# A two-helix minibinder against holo-[acyl-carrier-protein] synthase

## The site

A binder at this site must cover small nonpolar patches while accommodating charges of both signs around them. The target, holo-[acyl-carrier-protein] synthase from Actinomycetota, presents valine, proline and alanine side chains among arginines and carboxylates, so a charge that complements one neighbor may repel the next. All structures and outcomes here are computed, and each change in binding is a prediction rather than a measurement.

Target sequence: MTVIRTGTDLADVEDVIRGITSHGERYLARVFTVQERVDTGDDPERLAARFAAKEAVVKLLRPTRTDPVPLADVAVVLDEHGAPSVALAGAAAALAEAIGCGPIAISLSHERGLAVATAVALSER

Starting binder, 66 residues: NKLKEYERYKKNAEELMKEFREDIKEAANGSDEERKEARQDFYIAVRDYKFIEEKIKKLRKELAKQ

Structure prediction before any mutation:
């Protein structure tokens, strides 16, 4: 049986800025993949959009409290036209496989210090 | 090209791996959550390092063809 899974998240650009100013490379490495950092040039608005997208994907996957999914396991990647898509690694990939999750579609935007993202996928469970 | 950029990320990843390895030692007497978090941080840093190494290998091969 195929079901629709969704996730939505809002991110405050100021929270990303605070993470960077407080923790620097430790924060960036914990949350963002190397590719995301290259793609955004560490720009806080663009990073906040990726943060929202990563959180939306994690919400879509619904990890348990005892089996969490780190945000760095969810990568926002760009195709040749600059359109965002999702690649999963580690715990995120394992969970997606366990629930029979198909390709995850995302859309993201930011304006006036706020970023928003949605994620949608078809899944067996 | 992007080779210099990835070599900078490699240096950062090496430094983070050292820091996160020390975090594992410090978490040894902590809660299960603290130990799991420290291991995740280190594991992610190692994965980042491997990703960067593969990108550098590809870029160097491309440059050698020129």
């Amino acid at each position: 049986m195929t079901v629709i899974r969704t996730g939505t998240d809002l991110a405050d650009v100021e929270d990303v800025i605070r993470g960077i100013t407080s923790h620097g490379e430790r924060y960036l490495a914990r949350v963002f993949t190397v590719q995301e950092r290259v793609d955004t040039g560490d720009d806080p608005e663009r990073l906040a959009a990726r943060f929202a997208a990563k959180e939306a994907v994690v919400k879509l996957l619904r990890p348990t409290r005892t089996d969490p999914v780190p945000l760095a396991d969810v990568a926002v990647v760009l195709d040749e036209h600059g359109a965002p898509s999702v690649a999963l690694a580690g715990a995120a990939a394992a969970l997606a496989e366990a629930i029979g999750c198909g390709p995850i579609a995302i859309s993201l935007s930011h304006e006036r210090g706020l970023a928003v993202a949605t994620a949608v996928a078809l899944s067996e469970r | 090209n992007k080779l210099k950029e990835y070599e900078r990320y490699k240096k950062n990843a090496e430094e983070l791996m050292k820091e996160f390895r020390e975090d594992i030692k410090e978490a040894a007497n902590g809660s299960d959550e603290e130990r799991k978090e420290a291991r995740q941080d280190f594991y992610i840093a190692v994965r980042d390092y491997k990703f960067i190494e593969e990108k550098i290998k590809k870029l160097r091969k491309e440059l050698a063809k020129q």

Each trial edits the incumbent, the best design so far, and is compared with it. Residues belong to the binder unless identified as the target's.

## Helix 2 and the target's Thr66–Asp73 stretch

Trial 1 combines Glu26→Lys in helix 1 with Arg47→Glu in helix 2, and is computed to be strongly unfavorable. Glu26 has no stable contact, whereas Arg47 forms a salt bridge with target Asp73 and a hydrogen bond to the backbone of target Ala72. The edited binder cannot be placed reliably. Charge reversal beside the aspartate is the likelier cause, though neither edit is isolated.

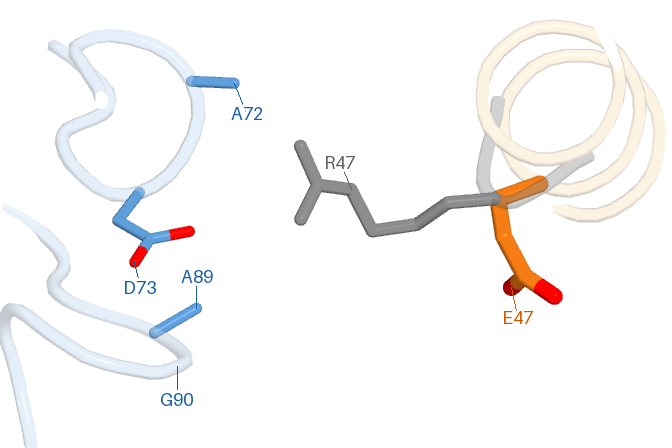
Arg47→Glu near target Ala72 and Asp73, with the old side chain gray, the new one orange and target residues blue. Here and below, any dashes link polar atoms that lie close in one sampled model; some don't hold up in repeat predictions, and the text doesn't count them.

In trial 2, Lys36→Glu in helix 2 is computed to be unfavorable. The lysine's hydrogen bond to the backbone of target Thr66 disappears, and Ile44 and Arg47 lose their hold on target Ala72. Glutamate cannot donate that bond and may be repelled by target Asp67.

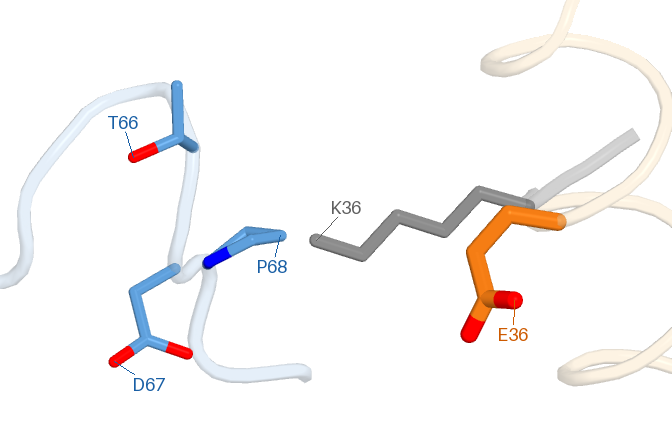
Lys36→Glu with target Thr66, Asp67 and Pro68.

Trial 3, Tyr43→Arg in helix 2, is computed to be favorable and becomes the incumbent. Neither side chain touches the target consistently, although Glu37 gains a salt bridge with target Arg30. The contacts offer no direct explanation.

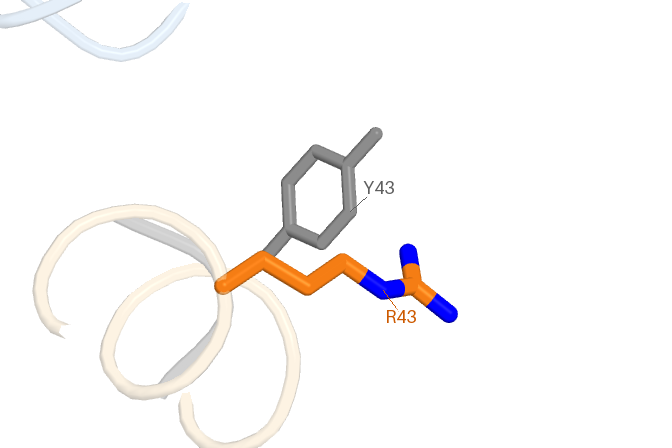
Tyr43→Arg, with no target residue close enough to be drawn.

## The target's Glu25–Val38 surface and its neighbors

For Asn12→Glu in helix 1, trial 4, the computed effect is strongly unfavorable. Asparagine rests against target Glu25. Glutamate keeps that contact and gains a salt bridge with target Arg37, but repulsion between the adjacent carboxylates apparently outweighs the gain.

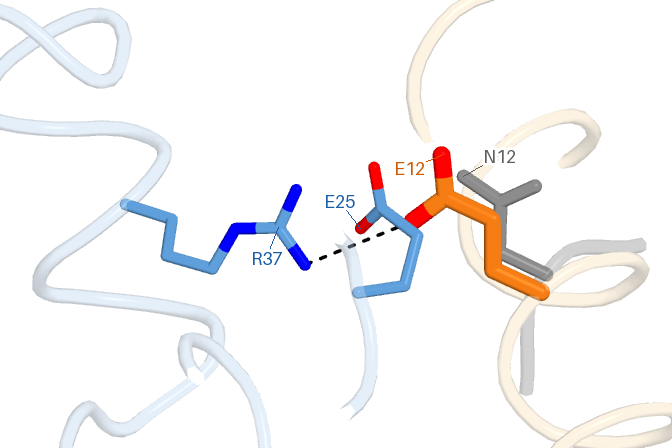
Asn12→Glu with target Glu25 and Arg37.

Trial 5 pairs Phe20→Tyr in helix 1 with Ile44→Ser in helix 2, and is computed to be highly unfavorable. Phenylalanine lies against target Arg26 and Arg30, while tyrosine retains only Arg26. Serine gives up the isoleucine's contacts with target Pro70 and Ala72, and Arg47 loses its backbone hydrogen bond. Reduced nonpolar coverage at either position could be responsible.

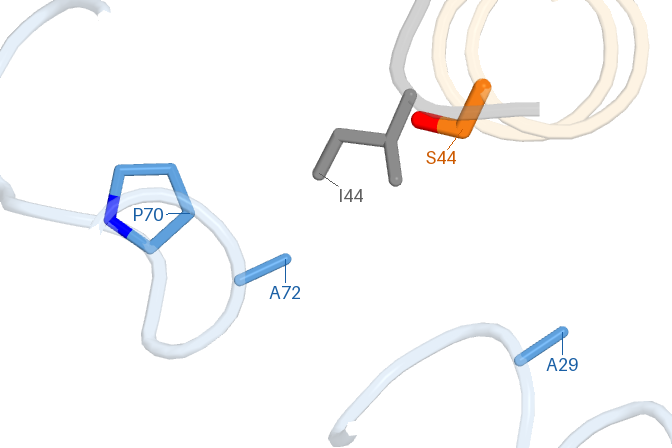
Ile44→Ser with target Ala29, Pro70 and Ala72.

Gln40→Asp and Phe51→Tyr, both in helix 2, are computed to be favorable in trial 6 and are carried forward. Aspartate preserves the glutamine's contact with target Pro70. Tyrosine keeps the ring against target Val34 and adds a hydrogen bond to target Gln35, while Lys36 now meets target Asp67 and Pro68. The new hydrogen bond is a plausible contributor, but the credit belongs to the pair.

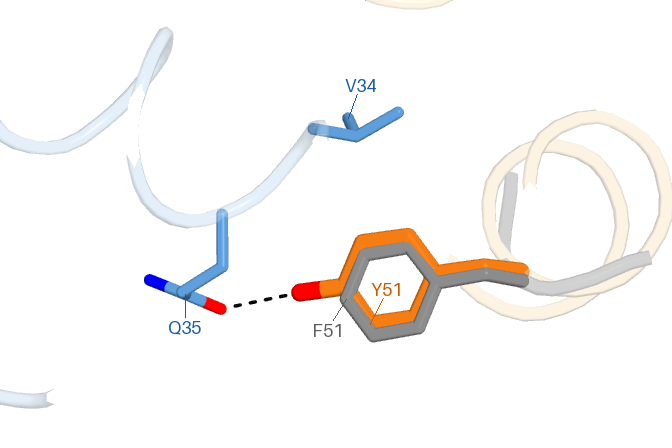
Phe51→Tyr with target Val34 and Gln35.

Trial 7 makes Asn12→Ser, which is computed to be neutral and is not retained. Like the incumbent's asparagine, serine touches target Glu25 and hydrogen-bonds to it. A small, uncharged donor seems sufficient here.

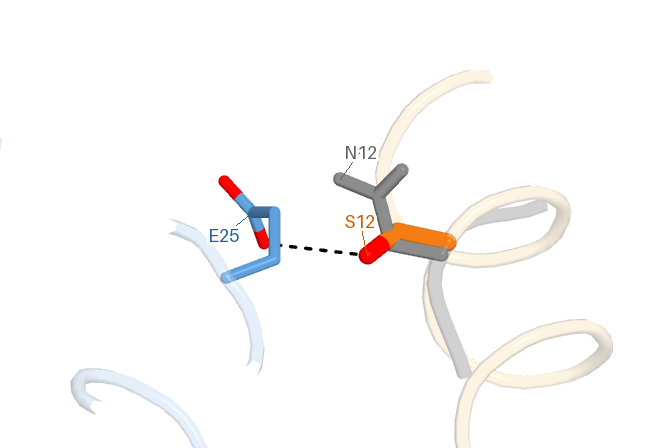
Asn12→Ser with target Glu25.

Together, Leu16→Pro in helix 1 and Arg47→Gln are computed to be strongly unfavorable in trial 8. Leucine spans target Glu25 and Arg26; proline reaches only Glu25 and may distort the helix. Glutamine keeps neither of the arginine's links to target Ala72 and Asp73. Either change could account for the result.

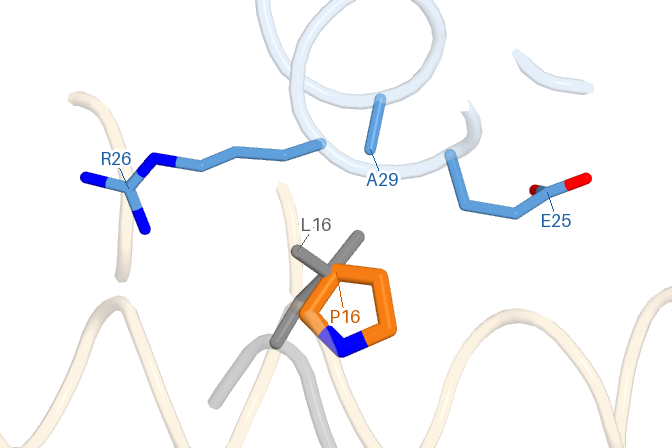
Leu16→Pro with target Glu25, Arg26 and Ala29.

In trial 9, Tyr9→Ile in helix 1 is computed to be essentially neutral, and the incumbent stands. Tyrosine covers target Arg37 and Val38, whereas isoleucine contacts Arg37 and Val34. Tyr6 gains contact with target Val34 and a hydrogen bond to target Gln35, and Arg8 pairs with target Asp42. These gains may offset the loss of the ring.

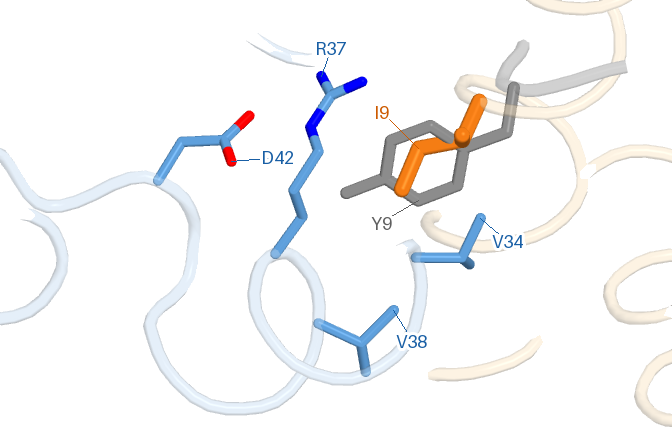
Tyr9→Ile with target Val34, Arg37, Val38 and Asp42.

## The charged contacts of both helices

Trial 10, Asp23→Gln in helix 1 with Asp41→Ser in helix 2, is computed to be unfavorable. The aspartates form salt bridges with target Arg26 and Arg30, respectively, which their neutral replacements only graze. Phe20 also leaves target Arg30. These arginines appear to prefer acidic partners, although the two losses cannot be weighed separately.

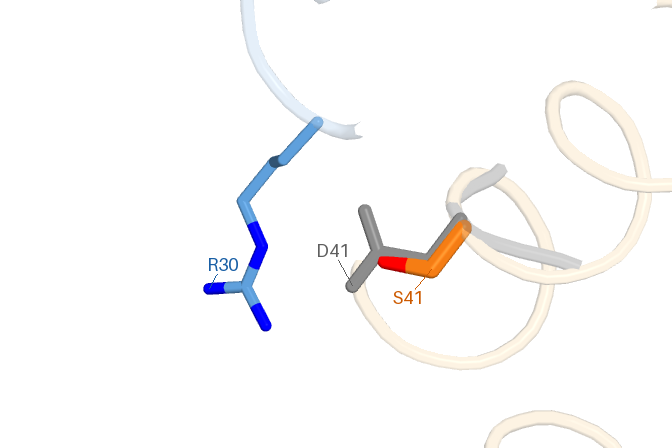
Asp41→Ser with target Arg30.

The computed outcome of trial 11, Lys36→Arg with Asp40→Ala, is strongly unfavorable. In the incumbent, Lys36 touches target Pro68 and pairs with target Asp67, while Asp40 meets target Pro70. Neither replacement holds a contact. Salt bridges from Glu37 to target Arg30 and from Arg43 to target Asp73 also vanish, suggesting a wider displacement that this trial cannot assign to either edit.

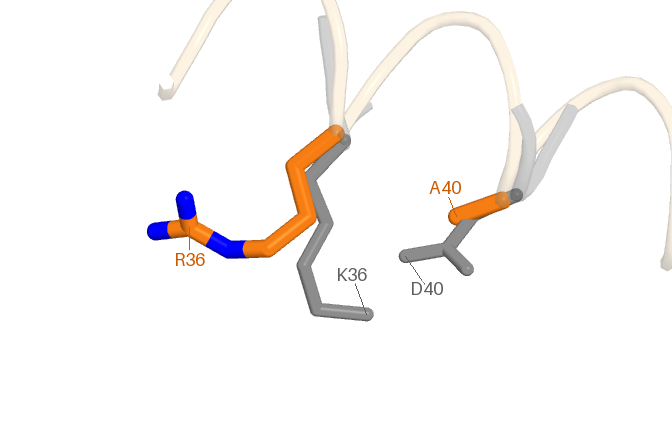
Lys36→Arg and Asp40→Ala, with the old binder laid onto the new pose and no target residue close enough to be drawn.

Phe20→Ala, joined in trial 12 by Ile52→Leu in helix 2, is computed to be very unfavorable. Leucine preserves the contact with target Val34, but alanine reaches neither target Arg26 nor Arg30. Leu16 also loses target Arg26, despite a new salt bridge to that residue from Asp41. The missing ring, which covered the arginine side chains, is the more probable cause.

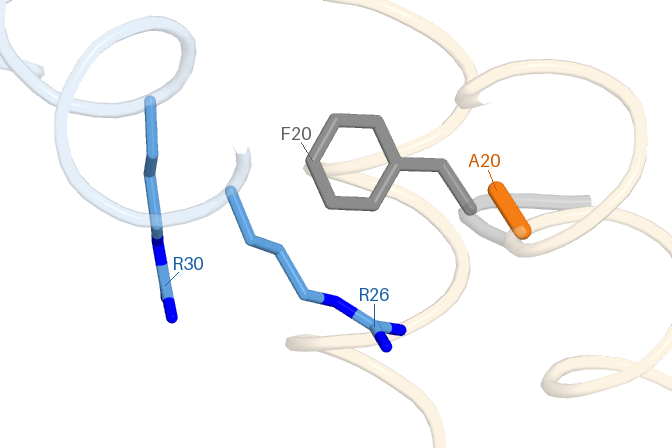
Phe20→Ala with target Arg26 and Arg30.

Trial 13 introduces Arg47→Asp alone and is computed to be strongly unfavorable. The links to target Asp73 and the Ala72 backbone both disappear. This isolated edit supports the inference from the glutamate and glutamine variants that the position needs a long, positively charged donor.

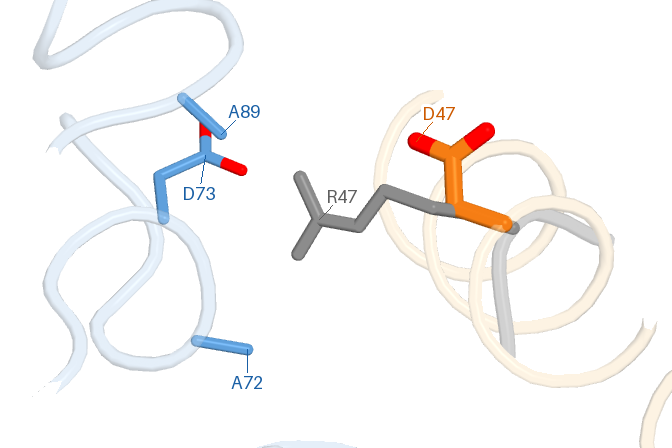
Arg47→Asp with target Ala72, Asp73 and Ala89.

In trial 14, Tyr9→Glu with Asp41→Asn is computed to be highly unfavorable. Glutamate abandons the tyrosine's contacts with target Arg37 and Val38, and nearby Tyr6 and Asn12 lose contacts too. Asparagine still touches target Arg30 but cannot form the salt bridge. Lost nonpolar surface and lost charge pairing may both contribute.

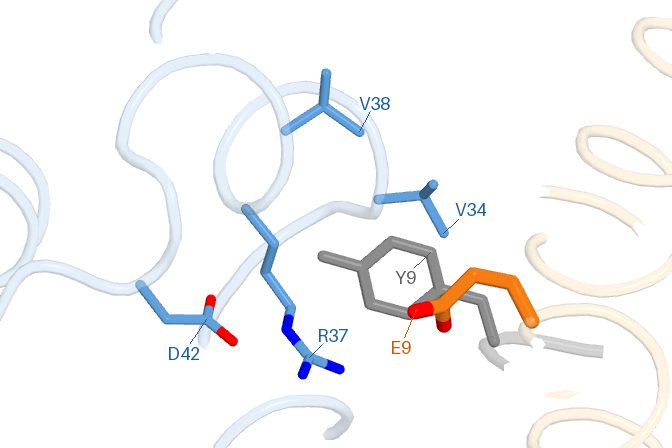
Tyr9→Glu with target Val34, Arg37, Val38 and Asp42.

## The surfaces around target Pro70 and Arg37

Trial 15 makes Asn12→Tyr and Ile44→Phe, a pair computed to be strongly unfavorable. Tyrosine remains against target Glu25 without the hydrogen bond. Phenylalanine keeps target Pro70 and Ala72 and also reaches Asp73, but Phe20 loses target Arg30 and Lys36 loses target Asp67. One or both rings may be too bulky for the helices to seat as before.

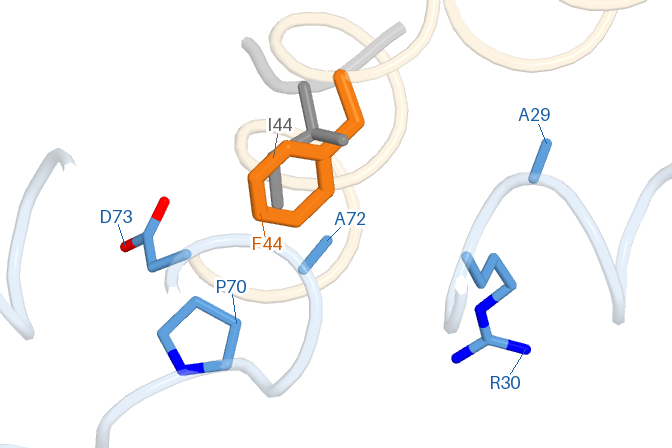
Ile44→Phe with target Arg30, Pro70, Ala72 and Asp73.

Tyr9→Ile and Lys36→Arg, combined in trial 16, are computed to be favorable and give a new incumbent. Isoleucine retains target Arg37, while Glu5 meets target Val38 and Tyr6 again engages target Val34 and Gln35. Arginine keeps target Pro68 but loses the lysine's salt bridge with target Asp67. Since Tyr9→Ile alone is neutral, the benefit seems to require Arg36, perhaps only in this combination, though its contacts do not show why. The result also shifts suspicion in trial 11 toward Asp40→Ala.

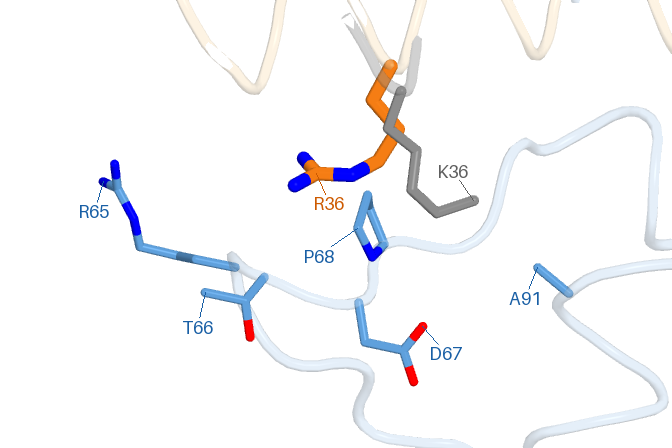
Lys36→Arg with target Thr66, Asp67 and Pro68.

For trial 17, Ile9→Leu, the computed change is unfavorable. Isoleucine sits against target Arg37, whereas leucine only brushes it and target Val34 and Val38. Tyr6 loses its hydrogen bond to target Gln35 and Arg8 its salt bridge with target Asp42, although Asn12 regains a hydrogen bond to target Glu25. Side-chain shape appears to matter beyond hydrophobicity.

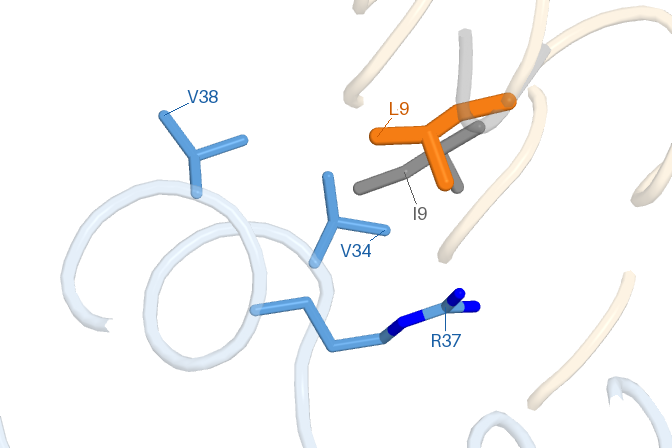
Ile9→Leu with target Val34, Arg37 and Val38.

## What the target favors

The best design is that of trial 16, carrying Tyr9→Ile, Lys36→Arg, Gln40→Asp, Tyr43→Arg and Phe51→Tyr. Its predicted binding is much more favorable than that of the starting design, and its interface is modelled with confidence.

Final binder: NKLKEYERIKKNAEELMKEFREDIKEAANGSDEERREARDDFRIAVRDYKYIEEKIKKLRKELAKQ

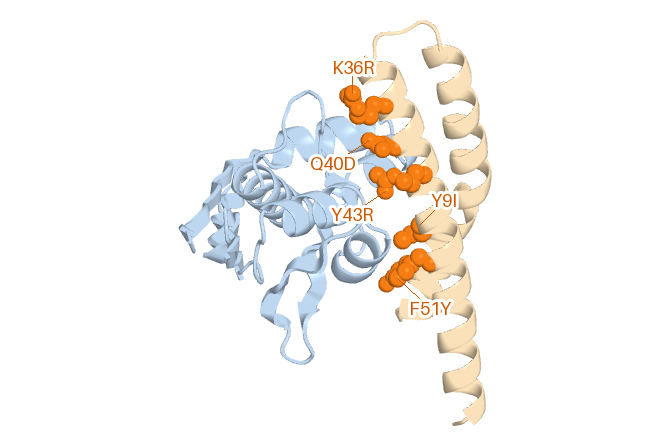
The final complex, with the target pale blue, the binder pale orange and side chains that differ from the start as orange spheres.

The predictions favor Arg47 against target Ala72 and Asp73, with Arg43 sharing the aspartate, and a basic residue at binder position 36. Target Arg26 and Arg30 appear best served by the acids Asp23 and Asp41, alongside the nonpolar Leu16 and Phe20. Ile44 and Asp40 suit the surface around target Pro70, and Tyr51 covers target Val34 while hydrogen-bonding to Gln35. Several of these preferences rest on paired edits and are less certain.

On helix 1, the predictions favor isoleucine or tyrosine over leucine at position 9, and a small, uncharged donor at position 12. They argue most clearly against acids at binder positions 12, 36 and 47, each near a target carboxylate. More tentatively, they disfavor proline at 16, shrinking the side chains at 20, 40 or 44, neutralizing the acids at 23 and 41, and adding aromatic bulk at 12 and 44.